# A minibinder against a bacterial nuclear transport factor 2 family protein

Target, a bacterial nuclear transport factor 2 family protein: MKKAIFTLSLLIIFSCSNEKNLDVIKSYIEAHNKHDIEKVLTLYDENIVLELKDVWTKRGLSEMRSLEEWDAALNSNLKLESITSKGDTLFCRVVENNDWFRAVDITDLVHDPTVFVVNNGKIKKIIGYPSEKTGKEIEAAIGELYQWSQKNQDSTINDLIQNGQFVYSAEAAEKWLGLFSRWRASDSFK

Starting binder: SFQIRILKRLVKIDSDLIEELIEEIINNPEDIEEISAHLMKVTGADKKNTIALIKAIKEELAQ

Here is the predicted structure of the unmutated complex.
Amino acid sequence: MKKAIFTLSLLIIFSCSNEKNLDVIKSYIEAHNKHDIEKVLTLYDENIVLELKDVWTKRGLSEMRSLEEWDAALNSNLKLESITSKGDTLFCRVVENNDWFRAVDITDLVHDPTVFVVNNGKIKKIIGYPSEKTGKEIEAAIGELYQWSQKNQDSTINDLIQNGQFVYSAEAAEKWLGLFSRWRASDSFK
Amino acid sequence: SFQIRILKRLVKIDSDLIEELIEEIINNPEDIEEISAHLMKVTGADKKNTIALIKAIKEELAQ
Repeated sequence: MKKAIFTLSLLIIFSCSNEKNLDVIKSYIEAHNKHDIEKVLTLYDENIVLELKDVWTKRGLSEMRSLEEWDAALNSNLKLESITSKGDTLFCRVVENNDWFRAVDITDLVHDPTVFVVNNGKIKKIIGYPSEKTGKEIEAAIGELYQWSQKNQDSTINDLIQNGQFVYSAEAAEKWLGLFSRWRASDSFK
Repeated sequence: SFQIRILKRLVKIDSDLIEELIEEIINNPEDIEEISAHLMKVTGADKKNTIALIKAIKEELAQ
């Protein structure tokens, strides 16, 4: 009797802990997709680390705010799939689409896996493994747009890519969309 | 890295020239300005992107 009650209580505690971590991630996805930047930031640990493998690493709330403002300006949408968990860590497939990708006829960017580390109801770390194939499509689109920009004496892209890295802000996102609009309207666009 | 792939597009450097660049960086790691001047002459690229490419490659080689 007492062993059976203890065993059941342990299973309930373990199940609730896993569900609480999953609830944090679901709340993050929902807030992100609603562009509720302040809500998203409440779900991050103050020392949050976001690593996109082989792309960049962002650290702390100030950098994460700029990235969330960028994502909101692009109407970013994340779809959470293939969820498994082990302790404080969740392994997911995340499918991203936004206006940047749509502007260059990219359906989505898949991050598989995406690894979330959750402690004390806060996201402490995210590691994304973006599709290499889609990364090459993005690279190619930038190469074509850069050549078009030079030919048409459009200097906007020089403000948007600094030392081979994107500038992540709402302002930069809006400039990208304007640049894409001019490019797509030109006779040179595919 | 993605940064390096972007910079290669902006500098318009091909695979043969990138191999030569890597060797030059390995042999003369402190001569960034001289390597940059040579690469700019061959590619016609601007100085800022050229230096950024050299630095990004040097950093990756140091890992």

All structures and binding effects described here were predicted; none was measured.

## Helix 2 and the margins of helix 1

The first variant carried phenylalanine in place of binder Ala45 and histidine in place of Asn49. It was predicted to bind far less strongly than the starting design, which remained the template. In helix 2, Ala45 had made no stable target contact and Asn49 had only grazed target Tyr146. The variant could not be placed reliably, leaving the cause open.

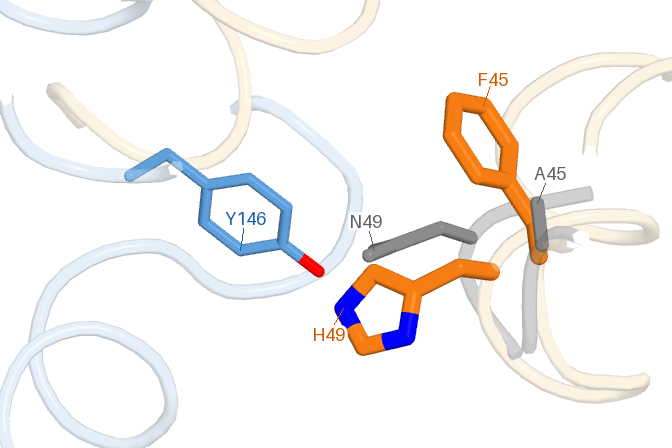
Histidine for Asn49 and phenylalanine for Ala45, overlaid on the template pose with target Tyr146 (old side chains gray, new orange, target blue). In every panel, a dashed line is a polar contact in that particular model; the text counts only contacts that most of the models share.

The bottom line on alanine in place of Ile13, in helix 1, with phenylalanine in place of Ala45 was much poorer predicted binding. Neither original binder residue had engaged the target steadily, and no dependable complex emerged to explain the loss.

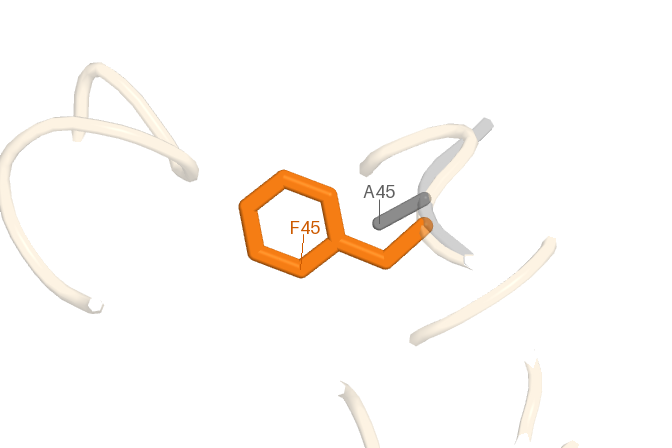
Phenylalanine for Ala45, overlaid on the template pose.

For asparagine in place of Asp14 with phenylalanine in place of Ala45, the computed call was a large loss. Binder Asp14, in helix 1, also lacked a steady partner. The binding mode became uncertain, and the removal of charge could not be separated from the addition of bulk.

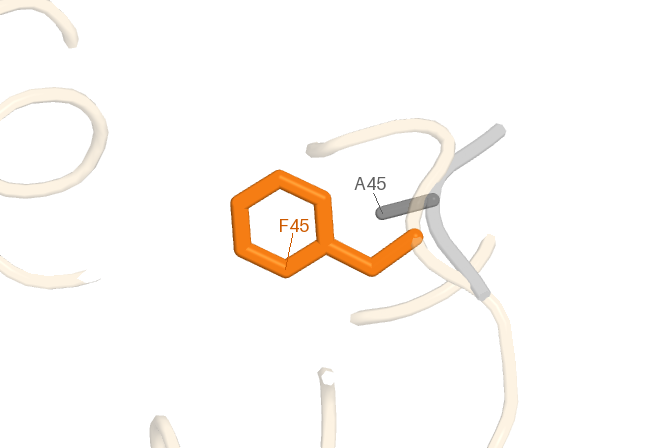
Phenylalanine for Ala45, superimposed on the template pose.

Predicted binding with methionine in place of Leu10 and phenylalanine in place of Ala45 was greatly reduced. Binder Leu10 had rested against target Tyr146. Methionine preserved the nonpolar character of that helix 1 position, but the complex was too uncertain to show how it fitted.

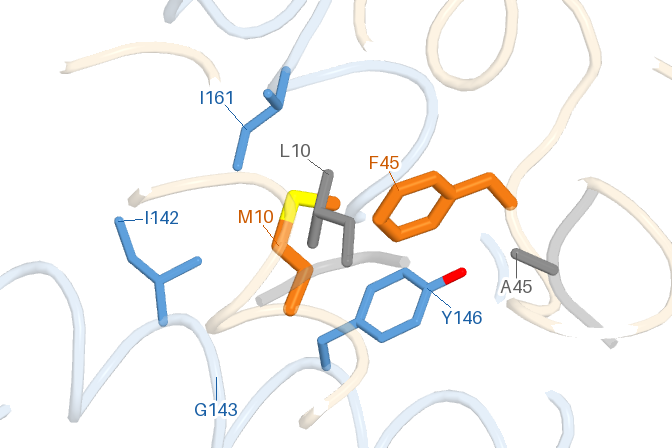
Methionine for Leu10 and phenylalanine for Ala45, with target Ile142, Gly143, Tyr146 and Ile161.

A variant with asparagine in place of Asp14 and glutamate in place of Met40 was expected to bind far less strongly than the template. Asn14 gained a hydrogen bond to target Gln150, while position 40, in helix 2, had no lasting target contact before or after. Binder Phe2 and Ile13 gained packing, but Arg9, Lys48 and Ala52 lost contacts with target Glu139, Gln162 and Asn163, respectively. A charge replacing nonpolar methionine may have shifted the helices, although neither replacement was tested alone.

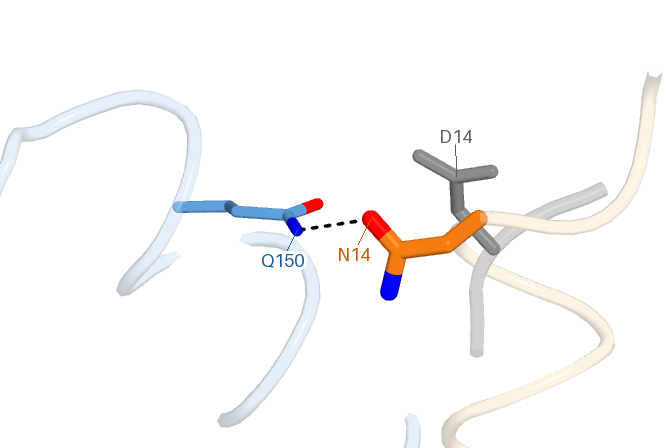
Asparagine for Asp14 beside target Gln150, with the template overlaid on the new pose.

## Helix 1 and its neighbors on helix 2

Tyrosine in place of Leu10 with glutamine in place of Lys12 came down to much poorer modelled binding. Binder Leu10 had lain against target Tyr146, whereas Lys12 had merely brushed target Gln147 and Gln150. A rigid aromatic ring may have crowded the leucine site, but no trustworthy pose was available to confirm this.

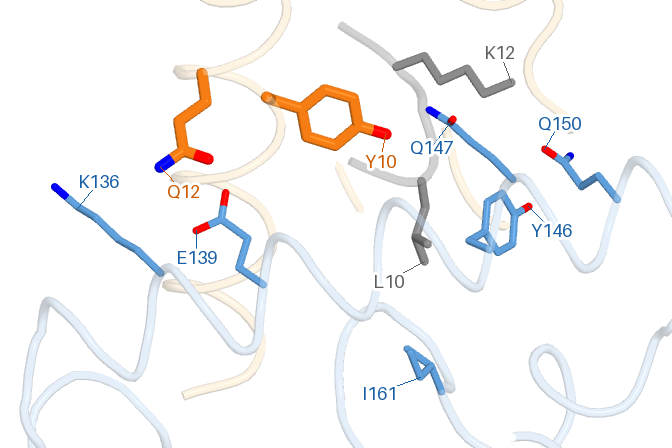
Tyrosine for Leu10 and glutamine for Lys12 on the template pose, with target residues including Tyr146, Gln147 and Gln150.

The prediction for asparagine in place of both Ser1 and Gln3 was a large loss. The binder's terminal Ser1 had only skimmed target Asp54, but Gln3 had hydrogen-bonded to the backbone of target Asn163 and lain along Gly164 and Gln165. Asparagine, one methylene shorter than glutamine, perhaps could not reach that loop; the variant found no well-defined position.

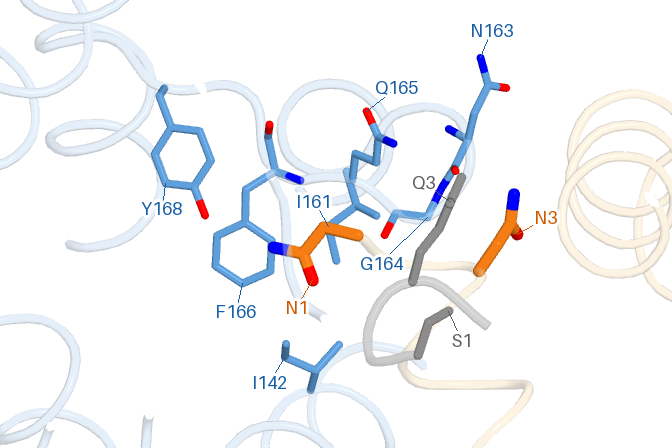
Asparagine for Ser1 and Gln3 on the template pose, with target residues including Asn163, Gly164 and Gln165.

With phenylalanine in place of Ala45 alone, computed binding was greatly reduced and the pose was unreliable. This replacement could therefore account for the earlier losses that included it. Because binder Ala45 had no steady target contact, the ring may have disturbed the binder's own packing.

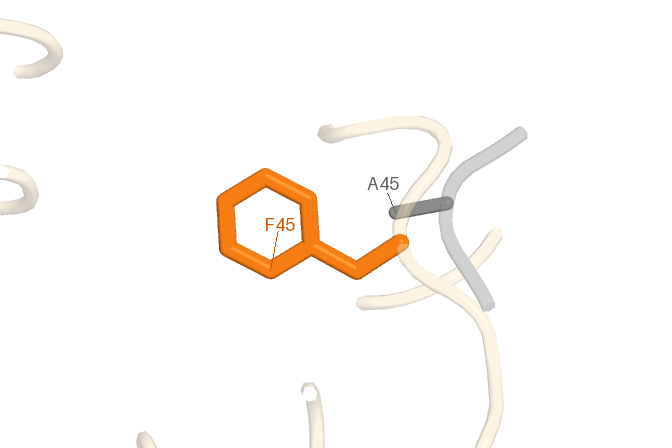
Phenylalanine for Ala45 alone, overlaid on the template pose.

The variant with phenylalanine in place of Ile6 and threonine in place of Ala52 was predicted to bind far more weakly than the template. Binder Ile6 had nestled among target Glu139, Ile142 and Gly164, and Ala52 had met target Asn163. Both replacements added bulk at existing contacts, suggesting crowding, but no credible complex showed whether either clashed.

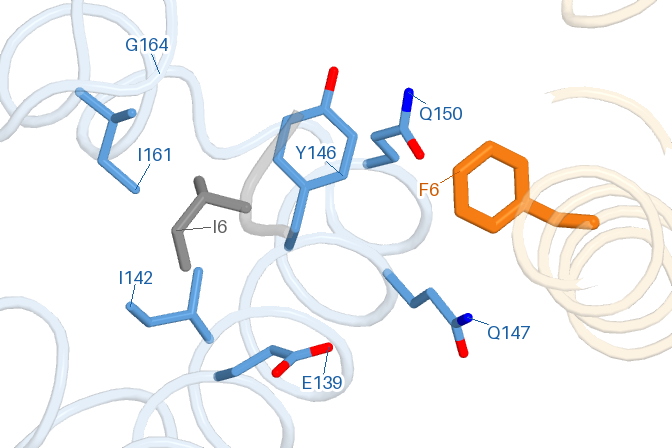
Phenylalanine for Ile6 on the template pose, with target residues including Glu139, Ile142 and Gly164.

The verdict on leucine in place of Phe2 was much poorer predicted binding. Binder Phe2 had formed a backbone-to-backbone hydrogen bond with target Asp54 and leaned on target Val55 and Ile138. The leucine variant had no secure placement, which suggested that hydrophobicity alone could not substitute for the broad, flat ring.

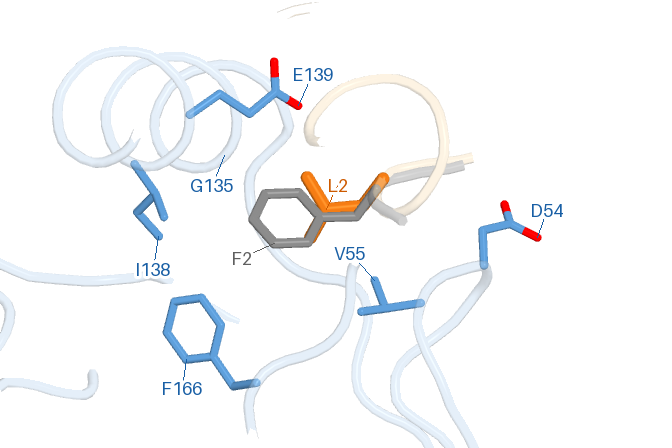
Leucine for Phe2, with target residues including Asp54, Val55 and Ile138.

For glutamine in place of Arg5 and threonine in place of Ile6, the modelled call was a large loss. Glutamine removed the charge behind binder Arg5's salt bridge to target Glu139, and threonine offered less nonpolar surface where Ile6 had met target Ile142. Either could have mattered, and the new contacts could not be established. The starting design was still the template.

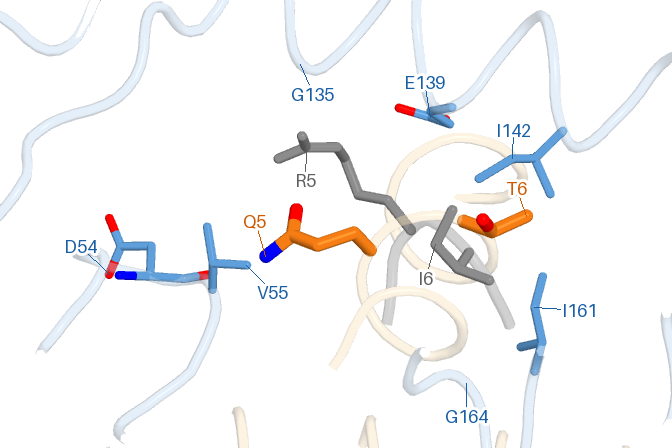
Glutamine for Arg5 and threonine for Ile6 on the template pose, with target residues including Glu139, Ile142 and Gly164.

## Around target Tyr146 and Val55

Predicted binding with methionine in place of Leu10 and lysine in place of Ala37 was improved. Binder Met10 kept the contact with target Tyr146 and also reached target Ile161, plausibly through its longer, flexible chain. Position 37, in helix 2, had no stable target contact in either form. The gain could not be assigned to one replacement, and both entered the template.

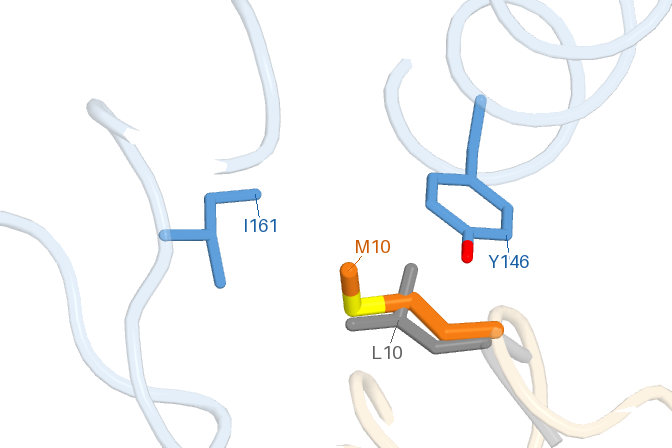
Methionine for Leu10, with target Tyr146 and Ile161.

On this template, a variant with leucine in place of Phe2 was computed to bind far less strongly. Leu2 only grazed target Asp54, Val55, Gly135 and Glu139, without the former backbone hydrogen bond, and binder Ile6 lost its packing against target Glu139 and Gly164. The ring thus appeared to help seat the next helical turn as well.

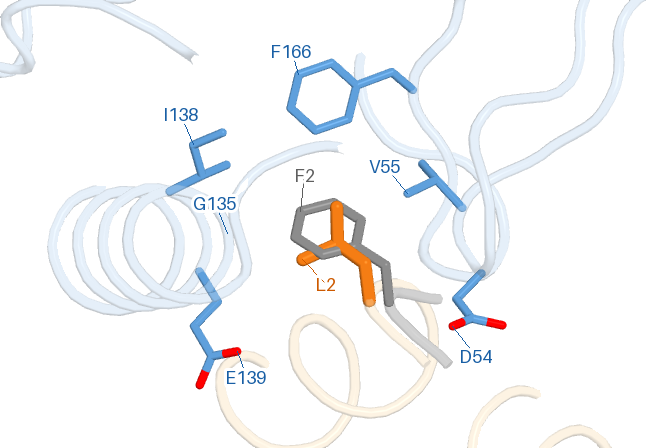
Leucine for Phe2, with target residues including Asp54, Val55, Gly135 and Glu139.

The bottom line on phenylalanine in place of Ala45, now alongside Met10 and Lys37, was much poorer predicted binding. Enlarging a binder residue with no steady target partner again left the complex ill defined.

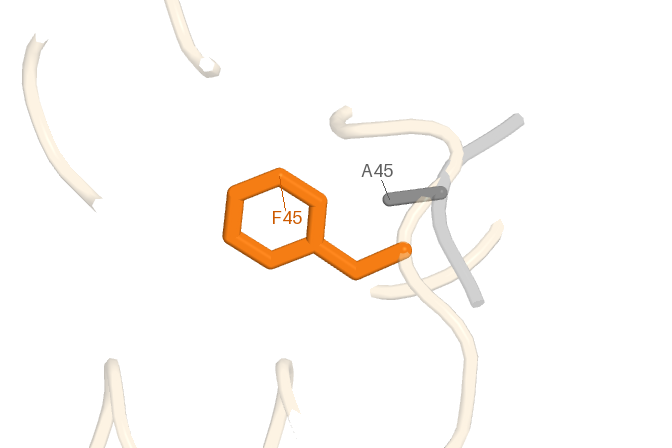
Phenylalanine for Ala45, laid onto the template pose.

The computed call for histidine in place of Asn49 and glutamate in place of Lys58 was a loss. In this template, binder Asn49 hydrogen-bonded to target Tyr146; histidine kept such a bond and added packing against the tyrosine. Position 58, further along helix 2, made no lasting target contact with either charge. The contacts did not explain the decline, and neither replacement was kept.

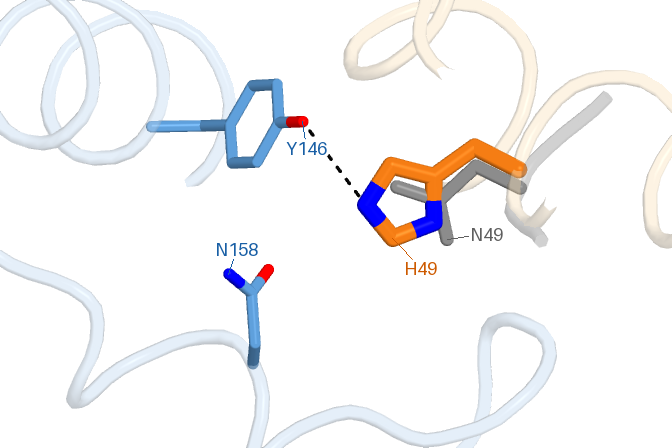
Histidine for Asn49, with target Tyr146 and Asn158.

## The binder helices and the target helix bearing Glu139

With alanine in place of Ile32, predicted binding was greatly improved. Neither side chain at this helix 2 position steadily touched the target, yet helix 1 changed its contacts. Binder Phe2 gained target Glu139 and Ile13 gained target Gly143 and Tyr146, while Ile6 left target Ile161 and Gly164 and Arg9 left target Ala140. The smaller residue may have let the helices settle differently. Ala32 joined the template.

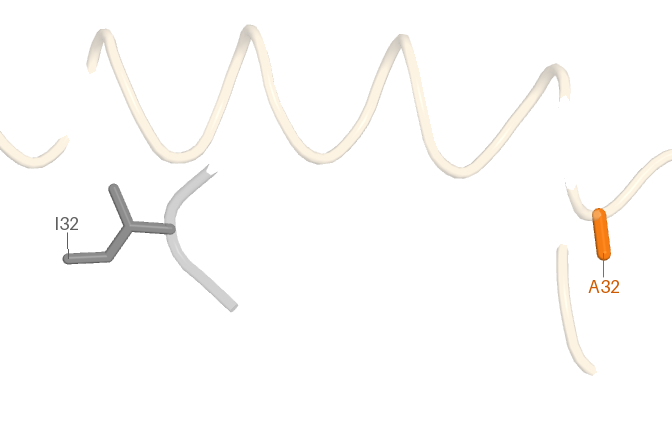
Alanine for Ile32, with the preceding binder overlaid on the new pose.

The variant with glutamine in place of Phe2 was expected to bind far less strongly than the template. Gln2 retained the backbone bond to target Asp54 and contact with Val55 and Glu139, but lost Ile138. Binder Arg9's salt bridge and Ile6's packing with target Glu139 also disappeared, as did Ile13's contact with target Gly143. New contacts from binder Ile6, Arg9 and Lys12 evidently did not compensate. Like leucine, glutamine missed target Ile138, suggesting that the aromatic ring was needed to reach it.

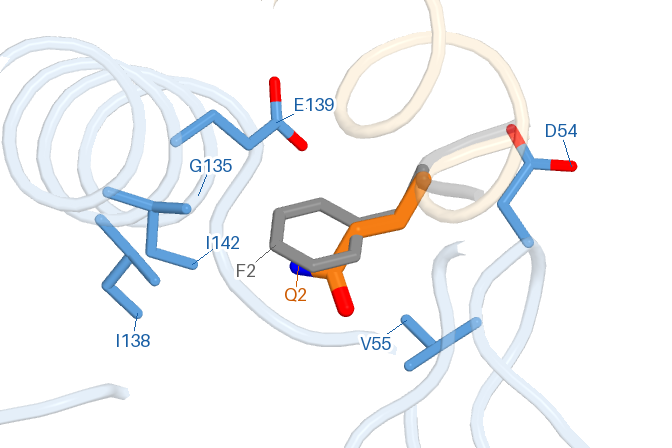
Glutamine for Phe2, with target residues including Asp54, Val55, Ile138 and Glu139.

## The whole interface

The best design carried Met10, Ala32 and Lys37 and was predicted to bind far better than the starting binder.

Its sequence was: SFQIRILKRMVKIDSDLIEELIEEIINNPEDAEEISKHLMKVTGADKKNTIALIKAIKEELAQ

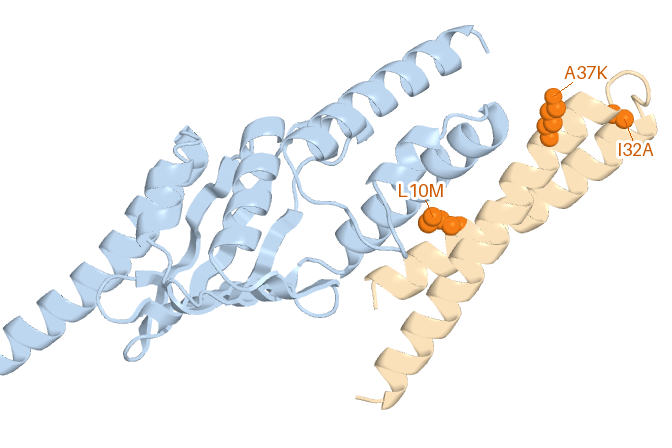
The final complex, with the target pale blue, the binder pale orange and side chains that differ from the start as orange spheres.

The predictions favored an interface carried mainly by binder helix 1. Aromatic Phe2 covered target Val55 and Ile138, Gln3 reached the backbone of target Asn163, and positively charged Arg5 and Arg9 paired with target Glu139. Nonpolar, nonaromatic side chains at positions 6, 7, 10, 13 and 17 lined the target helix from Ile142 to Lys151 and the adjoining loop. Polar Asp14, His38, Lys41 and Asn49 added hydrogen bonds around target Tyr146, Gln150 and Gln153, though these contacts were not tested individually.

Away from direct contact, the predictions favored small alanines at binder positions 32 and 45. They argued most clearly against phenylalanine at 45 and leucine or glutamine at 2. Shortening Gln3, neutralizing Arg5, making Ile6 aromatic or polar, and placing tyrosine at 10 or glutamate at 40 were also disfavored, but only on the evidence of paired replacements.